Designing a minibinder against a DUF4830 protein

The target was a DUF4830 domain-containing protein from Pseudomonadota, possibly a single domain of it.

Target sequence: MKYLVATLLLMLLTSCASLPSPQQAAAADYGSYPSNYEQVVKAYYDNTLKDPSSAQYRDIALPKQFWLGNRFTGAQYGYMVCVTLNAKNSYGAYIGFQTDGLLIRDGVVIQYVPKGDWFGKQMC

The binder was an 87-residue minibinder with three helices and a long loop.

Starting sequence: SLEKELRKQIQELKKLMREMKESSQIQAYLKRQQKKENGEEPDDPVHDPPYDEFVKKYLEMMIAKMVQAMLKIAILLILIALELASQ

Predicted complex (target, then binder):
């Protein structure tokens, strides 16, 4: 009796979102290819950079079909754009060029990936 | 067995602690919060509050999982001690 109750309690305390298998990822709906990706990228930074007008874009890579997932929420499907830019911080100083990831779905950025780092994995 | 399950929970806790320590997203979030507490402006050129809220929620869920693993380890140690005492 006590071991059954303890075992049930331990099982109830474990919950994880499922990440896709390679077959599931291959069959998933990634949305439409964002032919206007450069405009989507610049619109994102226009709304989120502290000084958008001074931003220096070095490279906006072609969109690649991509999914991002984590153990708690599962996967998001879209097109990853790796963007290399230099922007000013709160003190008006350029911080240096860095490469970010932006996951685009249906014409909007659904996930920001600063420095291309997704919880320890390099995406860009 | 109880010992096998104990080992499993210890490895899960180690994995969570490593992930939190090595995640630049979590470490950058913590640094921004520390600067805010000190009355300083964050260095980041991007201000994206929904992203910060996502990282905060992710960190909270990681901490909850670490607490769960610690509780499971404590329960398993008690059960093992009781089993030994019954022999």
């Amino acid at each position: 009796m006590k071991y059954l109750v303890a075992t049930l309690l331990l099982m109830l305390l474990t919950s994880c979102a499922s990440l896709p298998s390679p077959q599931q990822a291959a069959a998933a709906d990634y949305g439409s290819y964002p032919s206007n990706y450069e405009q989507v990228v610049k619109a994102y930074y226009d709304n989120t950079l502290k000084d958008p007008s001074s931003a220096q874009y070095r490279d906006i890579a072609l969109p690649k079909q991509f999914w991002l997932g984590n153990r708690f929420t599962g996967a998001q499907y879209g097109y990853m754009v790796c963007v290399t830019l230099n922007a000013k911080n709160s003190y008006g100083a350029y911080i240096g060029f860095q490469t970010d990831g932006l996951l685009i779905r249906d014409g909007v950025v659904i996930q920001y990936v600063p420095k291309g780092d997704w919880f320890g994995k390099q995406m860009c | 067995s109880l010992e096998k399950e104990l080992r499993k929970q210890i490895q899960e806790l180690k994995k969570l602690m490593r992930e939190m320590k090595e995640s630049s997203q979590i470490q950058a979030y913590l640094k921004r919060q520390q600067k805010k507490e000190n009355g300083e402006e964050p260095d980041d050129p991007v201000h994206d509050p929904p992203y910060d809220e996502f990282v905060k929620k992710y960190l909270e869920m990681m901490i909850a999982k670490m607490v769960q693993a610690m509780l499971k380890i404590a329960i398993l140690l008690i059960l093992i001690a009781l089993e030994l005492a019954s022999q």

The site included the target's N-terminal stretch, Arg71 and Phe72, the aromatic pair Trp118 and Phe119, and the surfaces around Lys50 and Tyr91. All structures and outcomes were computed, and no experiment backs the statements about binding. Each design was built from and compared with the reference, the best design so far. Replaced residues belong to the binder, and the partners they touched belong to the target.

The first design changed Pro42 to Arg, Met62 to Lys, Lys65 to Ser and Lys72 to Asp. Pro42's backbone had hydrogen-bonded to Lys50, Met62 and Lys65 had leaned on Phe72, and the two lysines had bonded to the backbone at Ser15 and Leu10, respectively. Predicted affinity fell sharply. No reliable complex emerged, so the cause was unclear, though a charge at 62 may suit an aromatic partner poorly.

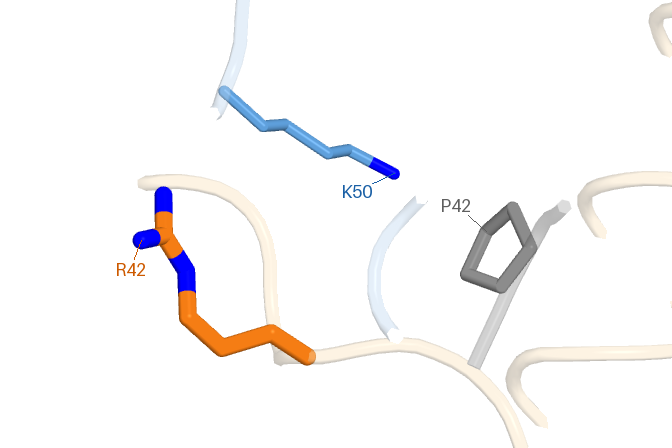
Pro42 to Arg near target Lys50, overlaid on the earlier pose, with the old side chain gray, the new one orange and target residues blue. Throughout, dashed lines are the polar contacts of just the one model drawn; the text follows the consensus of the predictions, so the two can differ.

Next came Gln25 to Met, Tyr58 to Leu and Met62 to Ile. Gln25 had touched Asp117, Trp118 and Phe119, Tyr58 had met Asn70, Phe72 and Phe119, and Met62 had met Phe72. Predicted binding improved, and this became the reference. Met25 lay against Trp118 and Phe119, Leu58 against Phe72 and Phe119, and Ile62 against Phe72, which binder Leu16 and Glu19 now also reached. Nonpolar contact with these rings plausibly outweighed several lost hydrogen bonds.

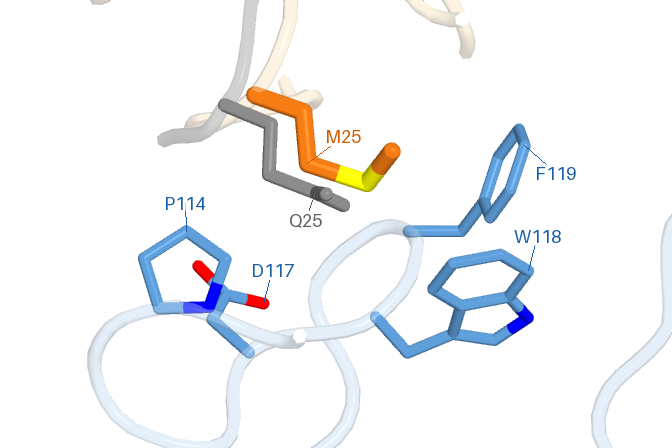
Gln25 to Met, with target Pro114, Asp117, Trp118 and Phe119.

Val46 to Gln was paired with Leu58 to Met. The valine had nestled among Tyr45, Thr48 and Tyr112, and the leucine against Phe72 and Phe119. The pair was predicted to weaken binding greatly. The binder could not be placed with confidence, perhaps because a polar amide fitted badly between the tyrosines.

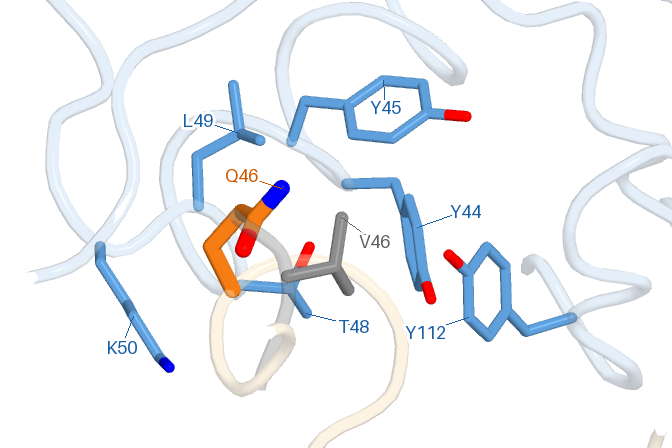
Val46 to Gln, overlaid on the earlier pose, near target Tyr45, Thr48 and Tyr112.

Another design combined Lys15 to Tyr, Pro45 to Gly and Asp48 to Glu. Lys15 had lain beside the like-charged Arg71, Pro45 had touched Ala87 and Ile95 and bonded to Lys50's backbone, and Asp48 had hydrogen-bonded to Tyr44. Predicted affinity was much lower. Tyr15 and Gly45 only grazed the target, Glu48 made no lasting contact, and the binder loop lost three hydrogen bonds to Lys50. Glycine may have left the loop too flexible.

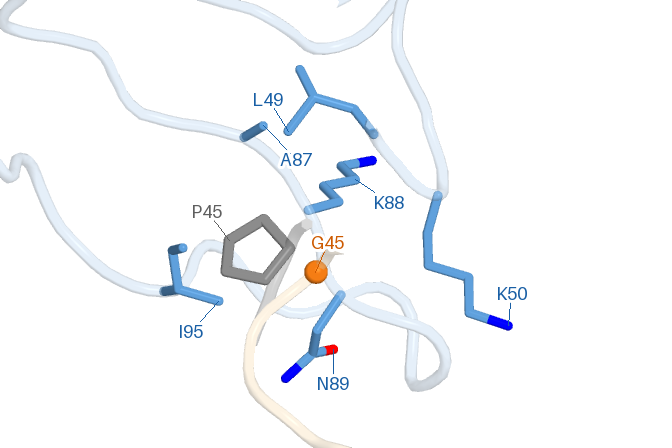
Pro45 to Gly, with target Lys50, Ala87 and Ile95.

Leu16 to Met and Glu19 to Ala followed. Both old residues had touched Phe72, and Glu19 had formed a salt bridge with Arg71. Predicted binding was severely reduced. There was no trustworthy pose to inspect, but alanine cannot make that charge pair.

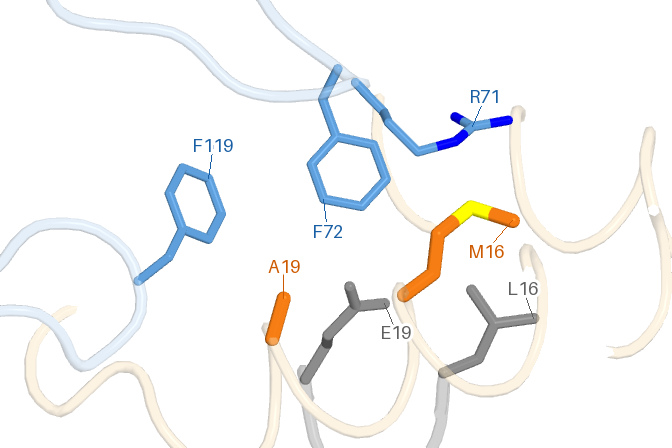
Glu19 to Ala and Leu16 to Met, near target Arg71, Phe72 and Phe119.

The same two positions were varied as Leu16 to Val and Glu19 to Leu, along with Met25 to Gln at the contact with Trp118 and Phe119. Predicted affinity dropped steeply. Val16 and Gln25 merely brushed the target, while Leu19 touched Phe119. Losing the salt bridge and loosening the hold on the aromatic rings probably both mattered.

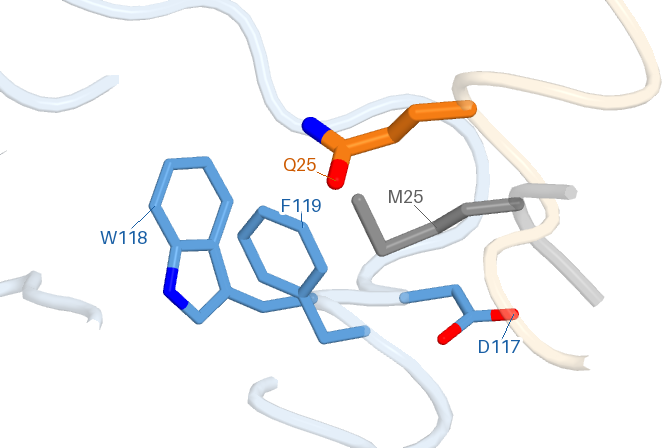
Met25 to Gln, with target Asp117, Trp118 and Phe119.

The next design carried Ser24 to His, Gln34 to Ala, Pro45 to Ala and Tyr51 to His. Ser24 had hydrogen-bonded to Asp117, Gln34 had no regular partner, Pro45 had met Lys50, Ala87 and Ile95, and Tyr51 had met Tyr112 and Pro114. Predicted affinity rose, and all four were carried forward. His24 spread across Pro114, Lys115 and Asp117, Ala34 stayed free, Ala45 kept proline's contacts, and His51 retained Tyr112. The broader contact at 24 was a likely contributor.

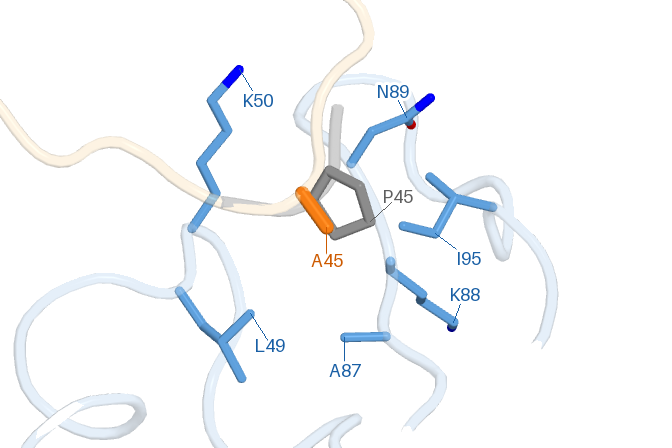
Pro45 to Ala, with target Lys50, Ala87 and Ile95.

Glu22 to Asp was then tried with His24 to Ser. Glu22 had shared a backbone hydrogen bond with Gly120, and His24 had covered Pro114, Lys115 and Asp117. Predicted affinity was far lower. Asp22 kept its bond, whereas Ser24 reached only Asp117, which pointed to the missing ring as the cause.

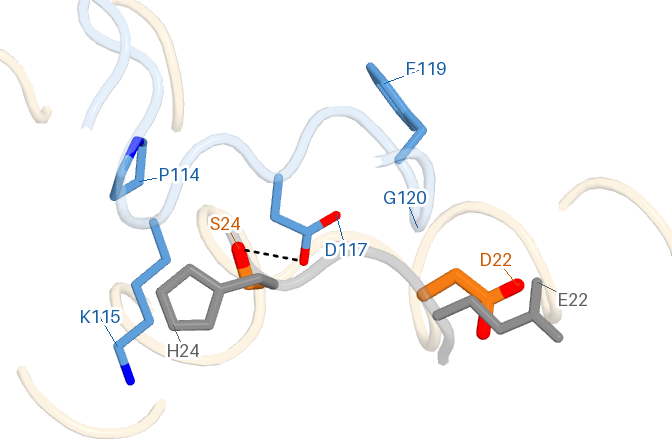
His24 to Ser and Glu22 to Asp, with target Pro114, Lys115, Asp117 and Gly120.

One design made the replacements Glu41 to Trp, Asp43 to Ser, Asp48 to Ile and Phe54 to Gln. Glu41 had engaged Ser90 and Tyr91, Asp43 had bonded to Asn89, Asp48 to Tyr44, and Phe54 had rested against Thr73, Gln111 and Trp118. Predicted binding was greatly reduced. The binder shifted, and although Ser43 bonded to Ser90 and Tyr91, Trp41 found no partner, Ile48 lost Tyr44 and Gln54 hardly met the target. Broken bonds to target Lys50 suggested a dislodged loop.

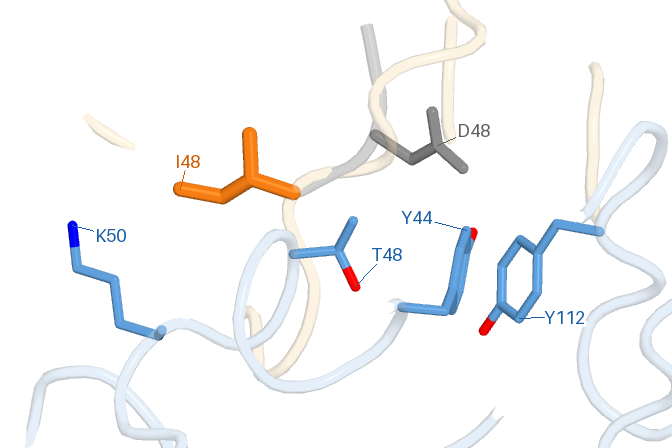
Asp48 to Ile, with target Tyr44, Thr48, Lys50 and Tyr112.

In the third helix, Pro50 to Lys accompanied Lys65 to Arg. Pro50 had no stable contact, while Lys65 had touched Phe72 and bonded to Ser15's backbone. The replacements were predicted to strengthen binding, giving a new reference. The binder's Lys50 remained unengaged. Arg65 kept both contacts and added a hydrogen bond to Thr14, despite the nearby positive Arg71. Its extra hydrogen-bond donors may have helped, though removing a helical proline could also have contributed.

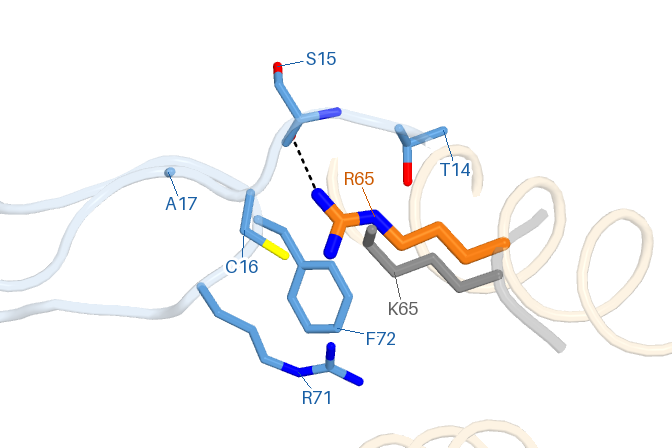
Lys65 to Arg, with target Thr14, Ser15, Arg71 and Phe72.

Glu12 to Gly and Arg65 to Gln came next. Glu12 had paired with Arg71, and Arg65 had engaged Thr14, Ser15 and Phe72. Predicted affinity fell. Gly12 lost contact and Gln65 kept only Phe72, so the missing polar bonds apparently outweighed any relief of repulsion.

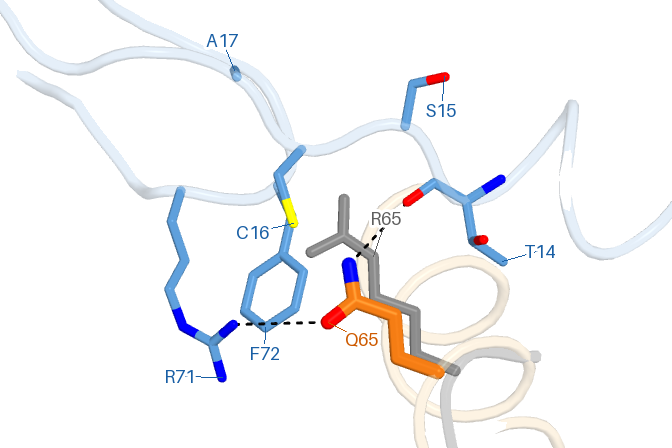
Arg65 to Gln, with target Thr14, Ser15, Arg71 and Phe72.

A further design combined Glu22 to Asp, His24 to Phe, Glu41 to Asp and Lys72 to Arg. The old residues had met, in order, Gly120, the patch around Lys115, Tyr91 and Leu9. Predicted binding was essentially unchanged, and the reference stayed. Both aspartates kept their backbone bonds, Phe24 reproduced histidine's contacts, and Arg72 bonded to Thr14. With Asp22 tolerated here, Ser24 looked more clearly responsible for the earlier loss.

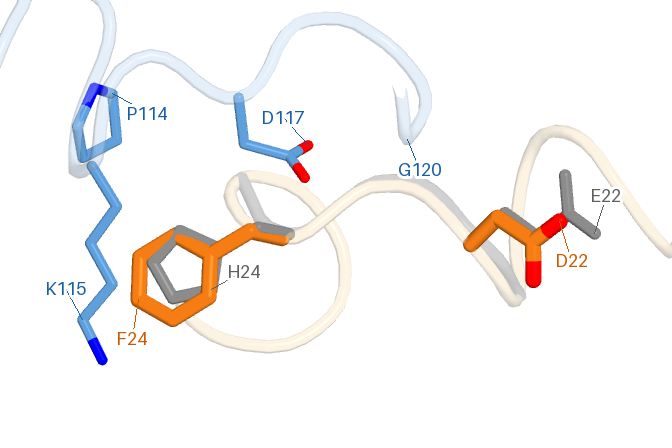
His24 to Phe and Glu22 to Asp, with target Pro114, Lys115, Asp117 and Gly120.

Asp43 to Ala, Asp48 to Glu, Phe54 to Leu and Arg65 to Phe were tested together. Asp43 had met Asn89 and Tyr91, Asp48 Tyr44 and Thr48, Phe54 the surface beside Trp118, and Arg65 Thr14, Ser15 and Phe72. Predicted affinity declined substantially. Ala43 preserved its contacts and Glu48 still bonded to Tyr44, but Leu54 touched only Trp118 and Phe65 only Cys16. The last two changes seemed the likelier causes.

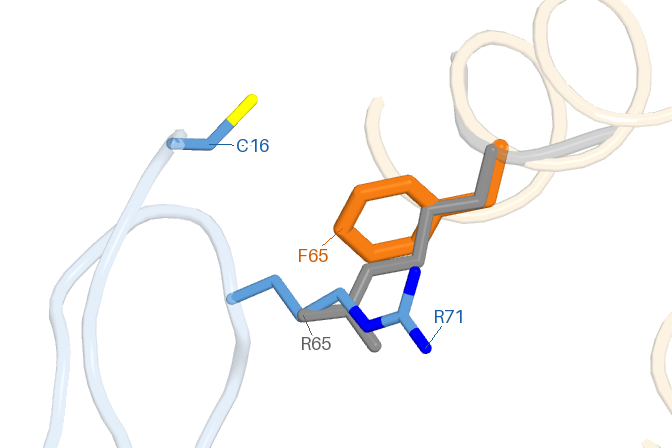
Arg65 to Phe near target Cys16 and Arg71, with the old binder overlaid on the new pose.

Another design changed Glu12 to Asp, Ser23 to Val and Phe54 to Met. These had engaged Arg71, Phe119, and the trio of Thr73, Gln111 and Trp118, respectively. The set was predicted to weaken binding considerably. Asp12 and Val23 lost contact, Met54 lay against Trp118 and Phe119, and binder His24 left Pro114 and Lys115. Aspartate was perhaps too short for the salt bridge.

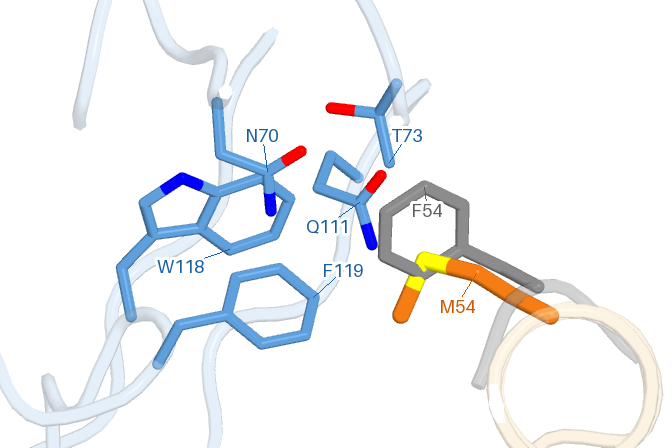
Phe54 to Met, with target Thr73, Gln111, Trp118 and Phe119.

Glu41 to Gln, Asp44 to Leu, Ala45 to Lys and Gln68 to Ser followed. Glu41 had held Tyr91, Asp44 and Ala45 had bonded through their backbones to target Lys50, and Gln68 had skimmed Leu12 and Thr14. Predicted affinity was much lower. No dependable binding mode was found, possibly because the loop became less acidic beside that lysine.

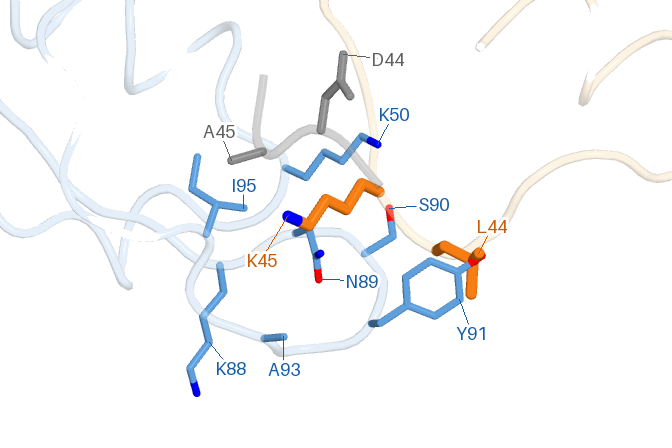
Ala45 to Lys and Asp44 to Leu, overlaid on the earlier pose, near target Lys50, Asn89, Tyr91 and Ile95.

Ala45 to Arg was combined with Leu58 to Phe. Ala45 had met Ala87, Ile95 and target Lys50, and Leu58 had met Phe72 and Phe119. Predicted binding was strongly reduced. Arg45 nevertheless gained a salt bridge with Asp100, and Phe58 added Asn70. However, binder Leu16 and Glu19 left Phe72, and Glu22 lost Gly120, so the extra bulk may have displaced the first helix.

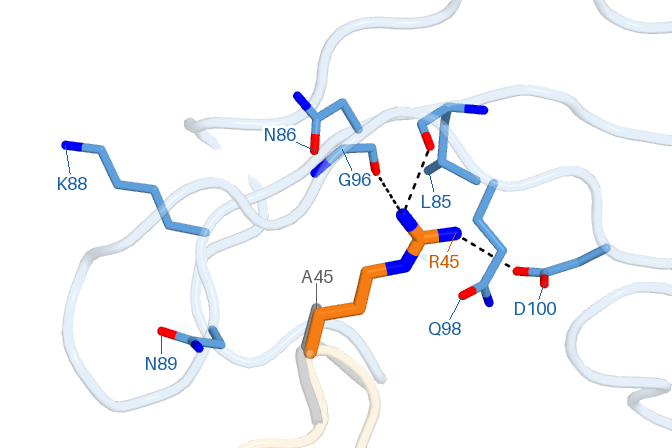
Ala45 to Arg, with target Leu85, Asn89, Gln98 and Asp100.

The best design overall was the one that introduced Pro50 to Lys and Lys65 to Arg. It also carried His24, Met25, Ala34, Ala45, His51, Leu58 and Ile62, and its predicted affinity was far higher than at the start, with a confidently modelled interface.

Final sequence: SLEKELRKQIQELKKLMREMKESHMIQAYLKRQAKKENGEEPDDAVHDPKHDEFVKKLLEMIIARMVQAMLKIAILLILIALELASQ

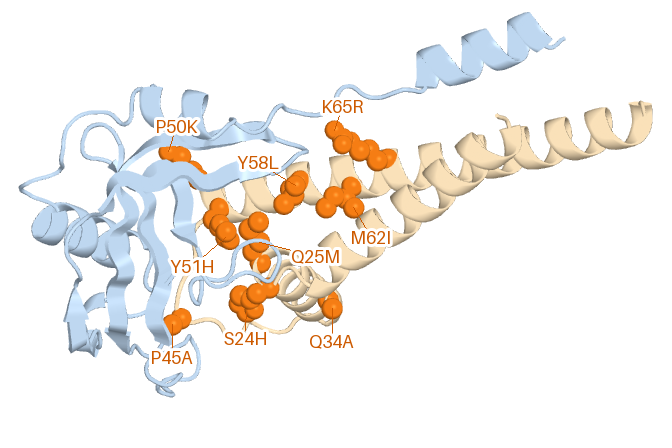
The final complex, with the target pale blue, the binder pale orange and side chains that differ from the start as orange spheres.

Although replacements were always tested in groups, the predictions favored nonpolar binder residues around target Phe72, Trp118 and Phe119: leucine at 16 and 58, methionine at 25 and 61, phenylalanine at 54 and isoleucine at 62. They also favored a ring at 24, glutamates at 12 and 19 facing target Arg71, and arginine at 65 bonding to target Thr14 and Ser15. The binder loop fared best with its backbone bonded to target Lys50, alanine or proline at 45, valine at 46 and aspartate at 48. The changes to avoid were serine at 24, glycine or long basic side chains at 45, a smaller or polar residue at 54, and loss of either glutamate facing the target's arginine.